The target, a bacterial nucleotidyltransferase domain-containing protein: MVEPNPKYLDEVRSILFNSLPKHSVRIYLFGSWARGKAQRISDIDVGIWPLQALPPAQLSRLREQFEESHIPYPVEIVDLSTVSPEFRERVLKEGILWNDFENASPSPKKL

The starting nanobody: QVQLVESGGGLVQAGGSLRLSCAASGRTDSILIMGWFRQAPGKEREFVAAIQVGGGITYYADSVKGRFTISRDNAKNTVYLQMNSLKPEDTAVYYCAAEVLESDGGLGFLAVYWGQGTQVTVSS

Co-folded model of the target and the binder:
């Protein structure tokens, strides 16, 4: 059996940032992998919050990329704009943010 | 609305220490993450450290890892940045930042609030 190996998280992260417009999304790892409790059958749960509208079918193409990859775990891509507010808030508060902070807030904004 | 007030900046000799504080007030129950950025004269604002409210997960820029520690007091909605082994290149205005989930009557959106900054000067 393959033990959960953090190198697969690096591969998932790499695919995500090569495929998504990094300035237009926030990407979170959540679920058992984020809590350090992943098991051999655990899905890798990834939450994506679009800050801007994504091109049509972009998430479907991304899911297909993971299906065609050599990553030995199912990668579950969750569009956080389509889930309940409670679930989204939990992911945002407890999940591991994968974006760089410079990219997430490149300049101060006057409000 | 969230307001952030920094304190603890000042002048310190290289090798010394400072502790910055950032107190949050207002609608603080929707804060997701708090952290510190800094800006030296003529440079872009850069990330220093952050802490997630929900799980306490911490993040550090490589340039400060091992020297700076971010922590949070949940009861006071206050984050601290303990800065040890300070170097002249740490000289900057340090800004507290908070990312907040704001309601818009629908899905919500992410907003970032900034403090006014506190000067840290490290002399050689």
């Amino acid at each position: 059996m393959v033990e959960p190996n953090p190198k697969y998280l690096d591969e998932v992260r790499s695919i995500l940032f090569n495929s998504l417009p990094k300035h237009s999304v926030r990407i979170y790892l959540f679920g058992s992998w984020a809590r350090g409790k992943a098991q051999r059958i655990s899905d890798i749960d990834v939450g994506i919050w679009p800050l801007q509208a994504l091109p049509p079918a972009q998430l479907s193409r991304l899911r297909e990329q993971f299906e065609e990859s050599h990553i030995p775990y199912p990668v579950e891509i969750v569009d956080l704009s389509t889930v309940s507010p409670e679930f989204r808030e939990r992911v945002l508060k407890e999940g591991i943010l994968w974006n760089d902070f410079e990219n997430a807030s490149p300049s101060p904004k006057k409000l | 609305q969230v307001q952030l007030v920094e304190s603890g900046g000042g002048l310190v000799q290289a090798g010394g220490s400072l502790r910055l504080s950032c107190a949050a007030s207002g609608r603080t129950d929707s804060i997701l993450i708090m952290g510190w950025f800094r800006q030296a004269p003529g440079k872009e604002r850069e990330f220093v450290a952050a802490i997630q409210v929900g799980g306490g997960i911490t993040y550090y820029a490589d340039s400060v890892k091992g020297r700076f520690t971010i922590s949070r007091d949940n009861a006071k909605n206050t984050v601290y940045l303990q800065m040890n082994s300070l170097k002249p290149e740490d000289t900057a205005v340090y800004y507290c930042a908070a990312e907040v989930l704001e309601s818009d009557g629908g899905l919500g959106f992410l907003a970032v609030y900034w403090g006014q900054g506190t000067q840290v000067t490290v002399s050689s």

The site lay mainly toward the target's C terminus, where a helix bearing R88, E89, L92, K93 and E94 led into a long loop beginning at G95, with the strand residues R26 and W49 nearby. The nanobody's CDR1 met the end of that helix, CDR2 followed the start of the loop, and CDR3 covered target R26, W49, R88 and E89. Binder I33, F47, A50 and Y59 gathered around target F101.

Every structure and binding effect here was computed, and none was measured. Numbering is sequential along each chain, with no antibody scheme. Each variant carried mutations in the nanobody and was built on and compared with the running best, initially the starting design.

G to E at position 108, in CDR3, left predicted binding about the same, and the mutation was not kept. The glycine had only grazed target W49, whereas the glutamate lay against it and formed a salt bridge with target R88. Binder V112 also settled against target S105. However, hydrogen bonds from binder Q52 to target K93 and from binder L107 to target R88 disappeared, which may have offset the gains.

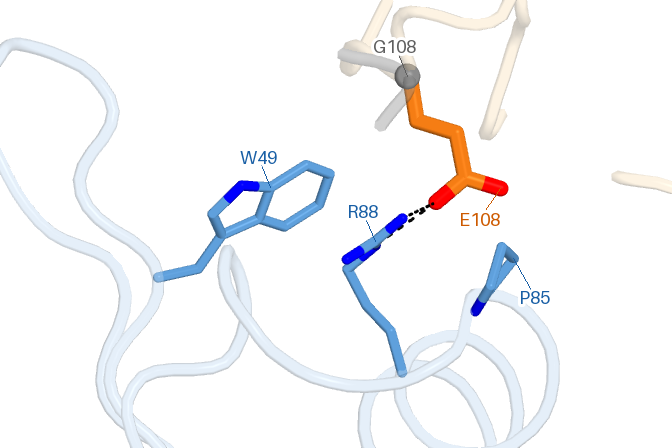
G to E at position 108, with the old side chain gray, the new one orange, and target W49, P85 and R88 blue. The close-ups each come from a single predicted structure, whose polar contacts are dashed; the text goes by what most predictions agree on, which may be fewer bonds.

With D to W at position 29, computed binding went down sharply. This CDR1 aspartate had shared a backbone hydrogen bond with target K93, and the variant could not be placed reliably on the target. A small acidic residue may suit the neighborhood of that lysine better than a bulky indole.

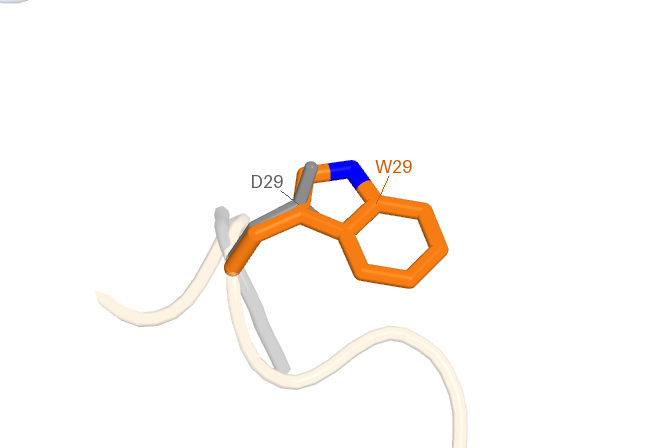
D to W at position 29, with no target residue near enough to be drawn.

G to S at position 54 together with G to P at position 108 made predicted binding much weaker. The CDR2 glycine had lightly touched target K93, and the CDR3 glycine target W49. No dependable pose emerged. Either replacement could restrict a loop's backbone, and the pair did not reveal which was responsible.

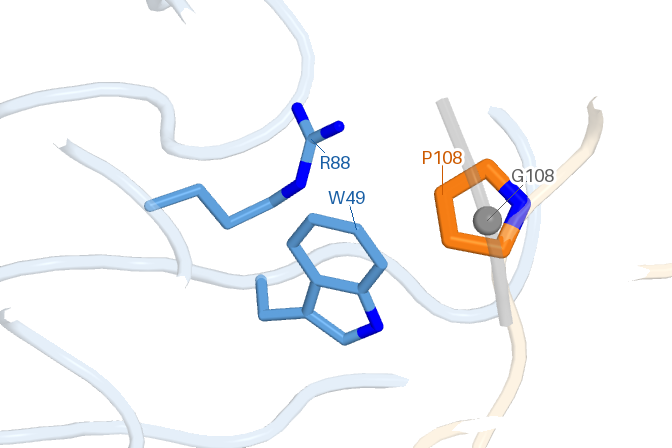
G to P at position 108, beside target W49 and R88.

The next variant combined I to E at position 31 with G to E at position 54, and the predicted effect was strongly negative. Both original residues had sat at the edge of contact with target K93. Glutamates might seem natural partners for a lysine, but the complex became too uncertain to show any such pairing. Repulsion from neighboring target E94 is one possible reason.

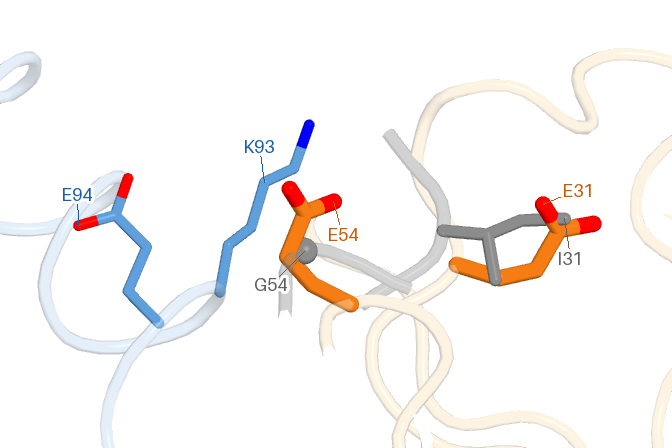
I to E at position 31 and G to E at position 54, near target K93 and E94.

I to G at position 33, in CDR1, caused a large fall in computed binding. The isoleucine had rested on target F101, and without it no convincing binding mode was found. Removing the side chain probably left a gap in the hydrophobic cluster around that ring.

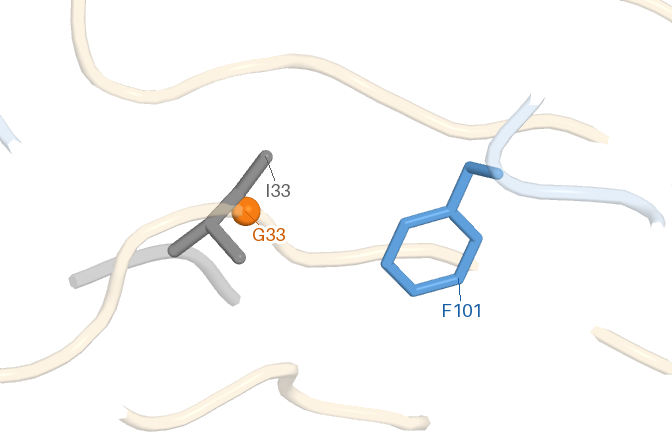
I to G at position 33, next to target F101.

After I to W at position 31, predicted binding was weaker and the pose uncertain. The isoleucine had only brushed target K93, so lost contact explains little. The larger ring may have been hard to accommodate within CDR1.

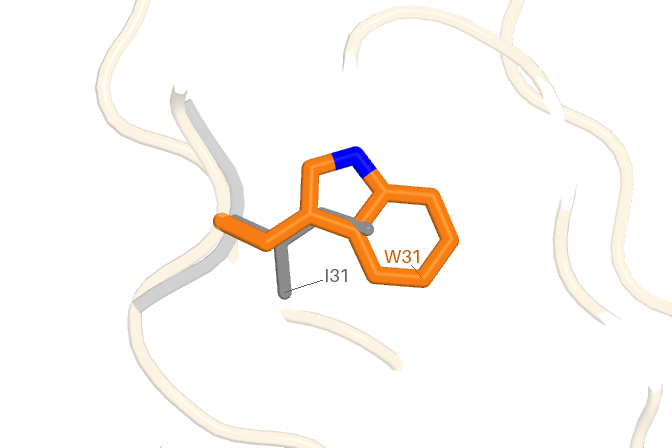
I to W at position 31, with no target residue within drawing range.

L to V at position 32 lowered computed binding. The CDR1 leucine had leaned on target L92 and K93 at the end of the helix. Valine is also hydrophobic but is shorter and branches closer to the backbone, so it may not have reached them, although there was no reliable pose to confirm this.

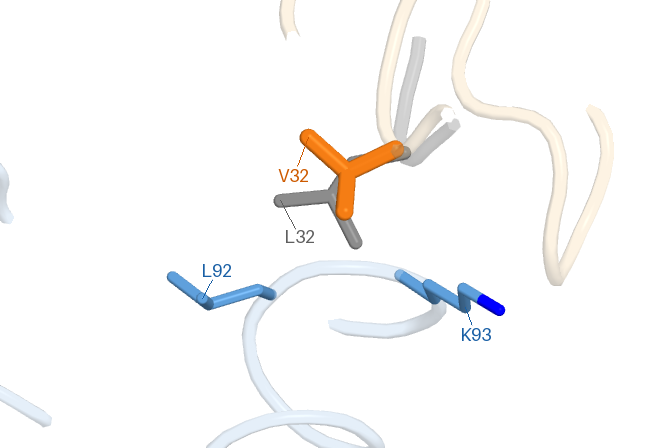
L to V at position 32, with target L92 and K93.

Two CDR3 mutations, E to L at position 99 and F to Y at position 109, gave much weaker predicted binding. Binder E99 had formed a salt bridge with target R26, while binder F109 had no consistent partner. The variant had no well-defined placement. Losing the charge pair is the likelier cause, but neither mutation was tried alone.

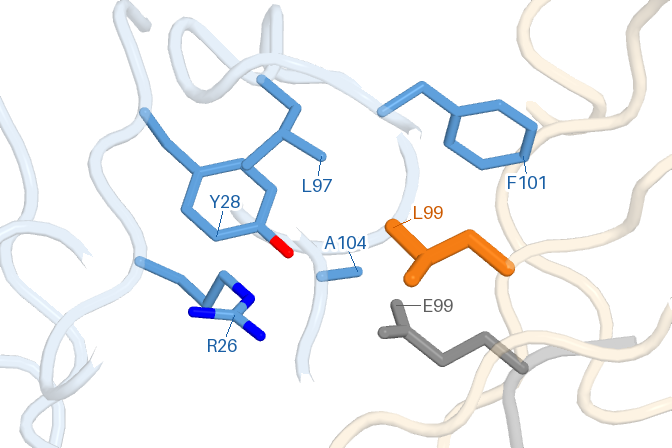
E to L at position 99, among target R26, Y28, L97, F101 and A104.

For I to L at position 57, in CDR2, the predicted effect was negative. The isoleucine had packed against target I96, and the leucine variant yielded no trustworthy complex. Because the two side chains are the same size, the result suggests that the location of the branch mattered.

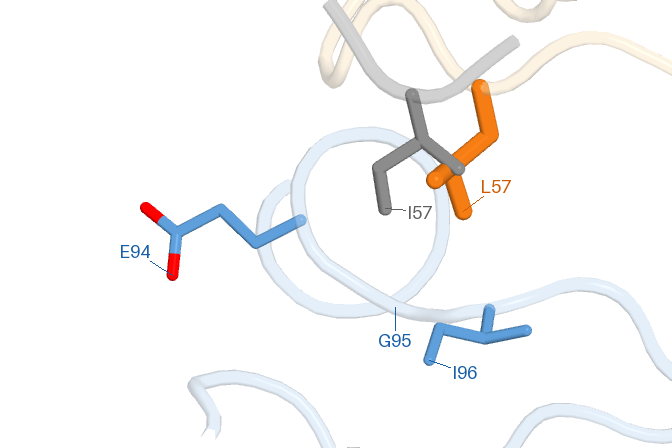
I to L at position 57, alongside target E94, G95 and I96.

V to Y at position 112 made predicted binding stronger, and this variant became the running best. The valine, late in CDR3, had just reached target S105. The longer tyrosine made light contact with target R26, P106, S107 and K109, and binder Q52 gained packing against target K93. A ring with a polar tip plausibly suited this mix of proline and polar side chains, though such faint contacts offer only a partial explanation.

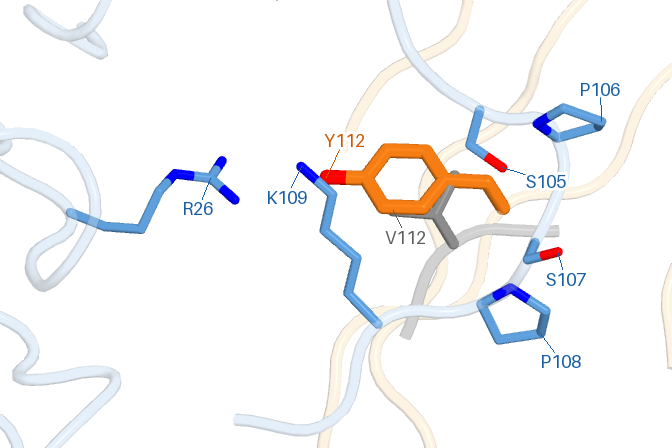
V to Y at position 112, with target R26 and S105 through K109.

When I to F at position 33 was paired with G to D at position 54, computed binding went down. The phenylalanine kept contact with target F101 and added L97, while the aspartate traded a backbone hydrogen bond with target K93 for packing and a salt bridge. Elsewhere, binder F47 gained target E102 and binder F109 lost target K109. These mostly attractive-looking changes did not explain the decline.

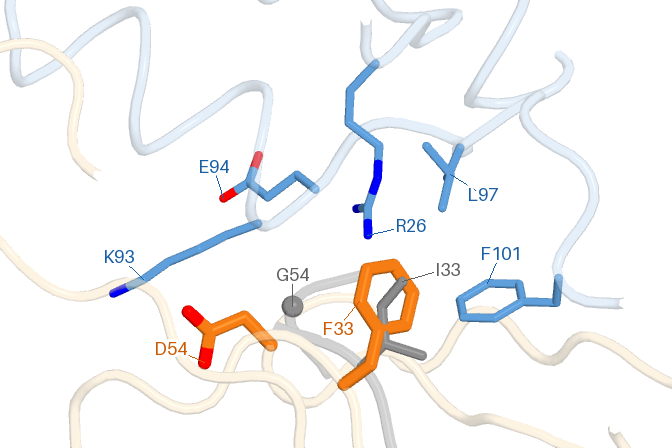
I to F at position 33 and G to D at position 54, with target R26, K93, E94, L97 and F101.

Q to M at position 52 plus Y to D at position 112 had a large negative predicted effect, leaving the pose unresolved. The CDR2 glutamine had hydrogen-bonded to the backbone of target L92 and G95, a role methionine cannot fill. Aspartate, meanwhile, lacked the tyrosine's reach toward target R26 and the loop. Either loss could have contributed.

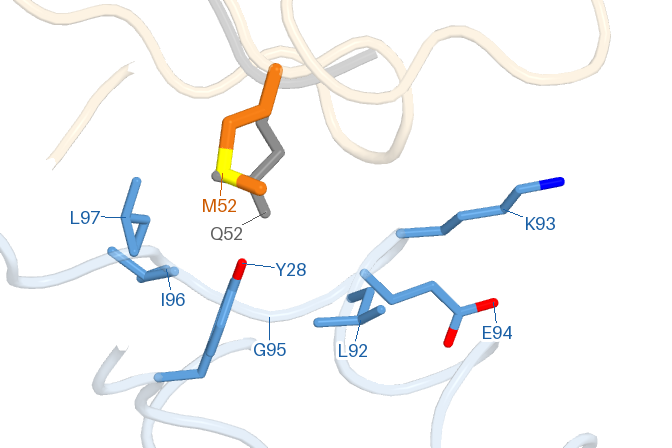
Q to M at position 52, facing target Y28 and L92 through L97.

Combining G to P at position 108 with L to T at position 110 weakened predicted binding. The proline sat against target W49 and R88. The threonine retained target W49 but lost the leucine's packing on target R26 and its backbone hydrogen bond with target K109. The nanobody also shifted, gaining contact with target A104 while giving up packing on target S81, K93 and K109. The smaller, more polar residue at 110 may have anchored CDR3 less well.

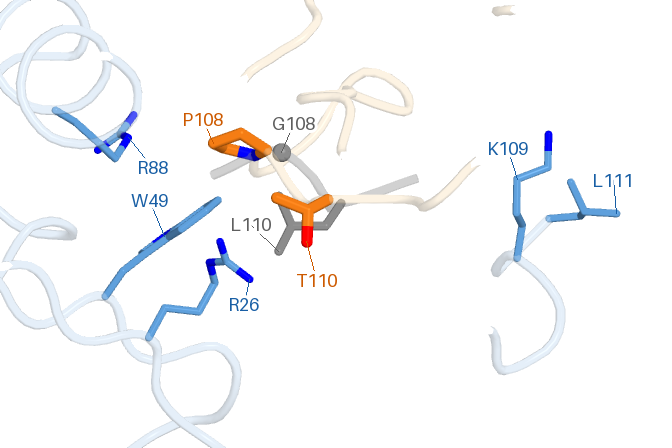
G to P at position 108 and L to T at position 110, with target R26, W49, R88, K109 and L111.

With G to I at position 55, computed binding went up markedly, giving a new running best. The CDR2 glycine had made a backbone hydrogen bond with target K93, whereas the isoleucine lay across target E94 and I96. Binder Q52 exchanged its hydrogen bond to target L92 for one to L97, binder Q52 and G54 let go of target K93, and binder F47 gained a backbone hydrogen bond to target N103. The added nonpolar burial and rearranged bonds apparently outweighed the losses.

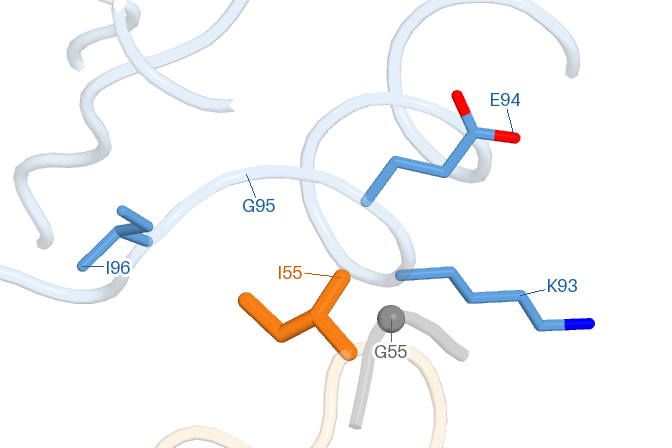
G to I at position 55, beside target K93, E94, G95 and I96.

Q to S at position 52, accompanied by the reversion Y to V at position 112, left predicted binding far weaker. The glutamine had been bonding to the backbone of target G95 and L97, and the tyrosine by now donated or accepted a hydrogen bond with target R26. Serine was probably too short to substitute, and valine has no polar group. No credible pose remained to help separate the effects.

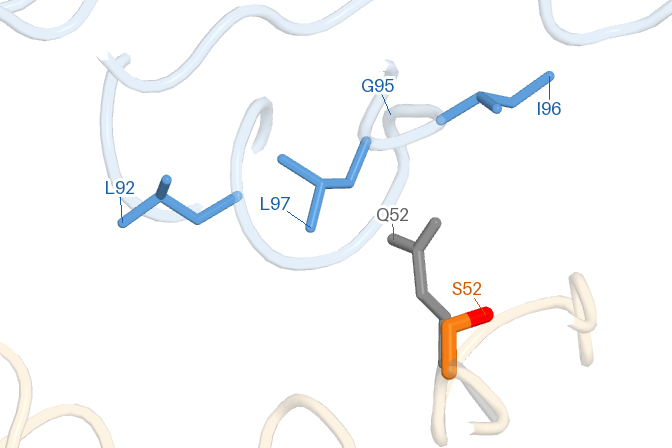
Q to S at position 52, near target L92, G95, I96 and L97.

A variant with I to V at position 55 and L to V at position 110 showed a steep drop in computed binding. Binder V55 still touched target E94 but no longer I96, and binder V110 kept target W49 but not R26. Each shorter side chain thus lost a partner, suggesting that reach mattered at one or both positions.

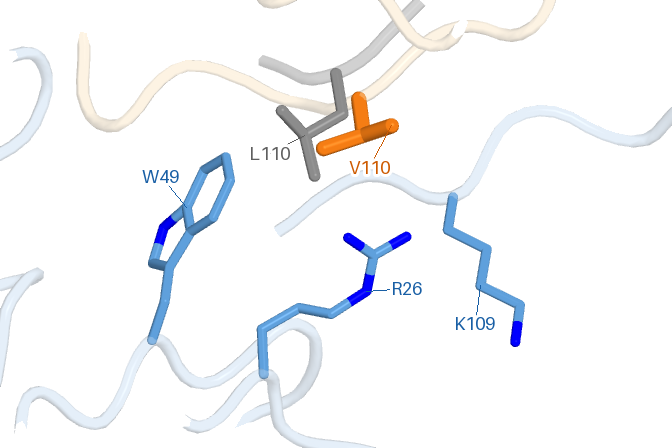
L to V at position 110, with target R26, W49 and K109.

The predicted effect of A to Y at position 50, in CDR2, was negative. Like the alanine, the tyrosine contacted target F101, but the nanobody moved, presumably to make room. Binder F37 and Y112 gained packing on the target's S105–P106 stretch, while backbone hydrogen bonds from binder R45 to target A104 and from binder F47 to target N103 were lost.

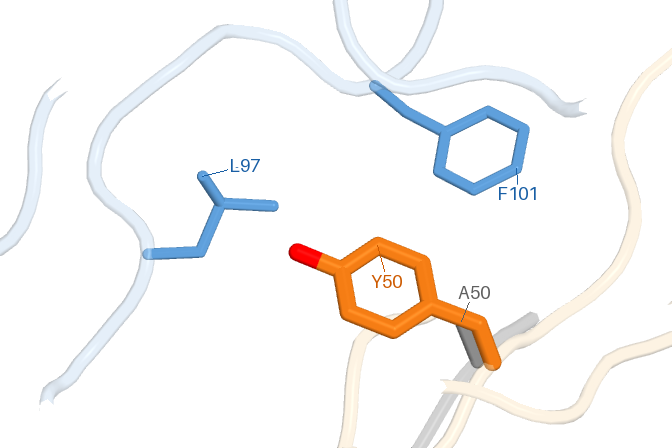
A to Y at position 50, next to target L97 and F101.

I to V at position 57 with G to P at position 108 strengthened predicted binding, and both entered the running best. The isoleucine had by then been only skimming target I96, whereas the valine, also β-branched, packed against it. The proline turned the glycine's glancing contacts with target W49 and R88 into packing. Binder Y112 and W114 gained target P106 and S105, respectively, although binder L107 lost target R88 and binder R45 lost its bond to target A104. Neither mutation was isolated, but proline at 108 was evidently acceptable in this setting.

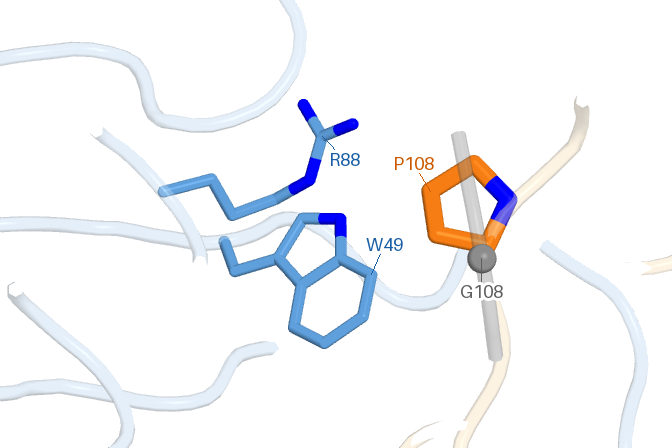
G to P at position 108, shown with target W49 and R88.

I to Q at position 33 and Y to F at position 59 together sent computed binding far down, with no secure pose. Both original residues had bordered target F101, and the CDR2 tyrosine had also hydrogen-bonded to the backbone of target L97. Placing an amide in the hydrophobic cluster, removing the hydroxyl, or both could account for the result.

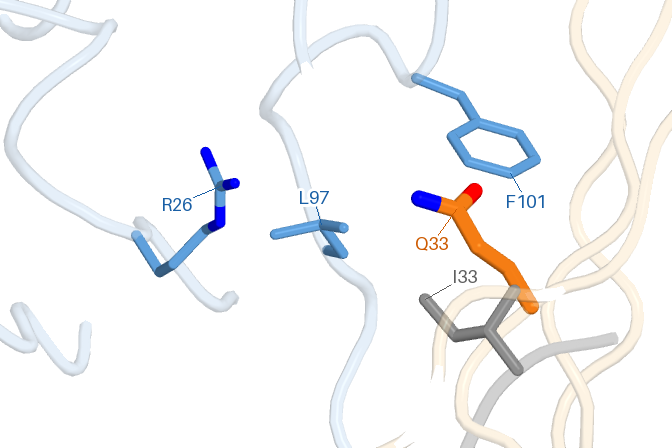
I to Q at position 33, among target R26, L97 and F101.

The best design overall carried G to I at position 55, I to V at position 57, G to P at position 108 and V to Y at position 112. Its predicted binding was much stronger than that of the starting nanobody, and its interface was modelled with confidence.

Its sequence: QVQLVESGGGLVQAGGSLRLSCAASGRTDSILIMGWFRQAPGKEREFVAAIQVGIGVTYYADSVKGRFTISRDNAKNTVYLQMNSLKPEDTAVYYCAAEVLESDGGLPFLAYYWGQGTQVTVSS

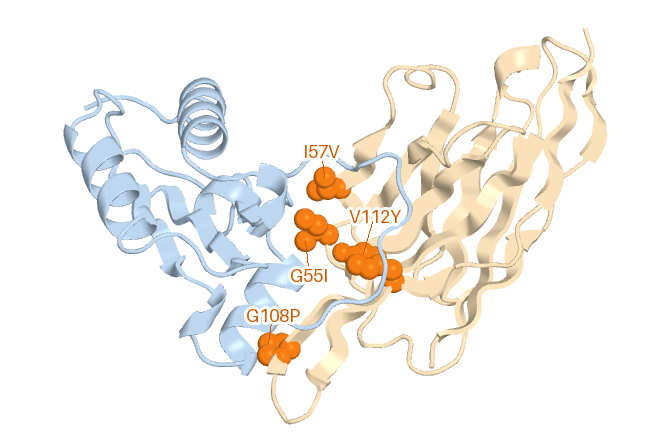
The whole final complex, with the target pale blue, the binder pale orange and the side chains that differ from the start as orange spheres.

Taken together, the predictions favored a binder that enclosed target F101 with I33, F47, a small A50 and Y59, while the polar tips of binder Q52 and Y59 bonded to the target backbone at G95 and L97. The clearest single gain came from isoleucine at 55, long enough to span target E94 and I96, and a β-branched residue appeared to suit nearby position 57. At the end of the target helix, binder D29 and L32 were best left in place. In CDR3, the favored arrangement had an acid at 99, leucine at 110 and tyrosine at 112 around target R26, with binder L101, P108 and L110 covering target W49.

The predictions disfavored tryptophan at binder positions 29 and 31, tyrosine at 50, leucine at 57 and trimming the side chains at 32 or 33. Variants that replaced binder Q52, G54, Y59 or E99, or shortened I55 or L110, also fared worse, but those mutations always came in pairs, so their individual costs remained uncertain. New salt bridges to target R88 or K93 brought no net predicted gain in the variants that formed them.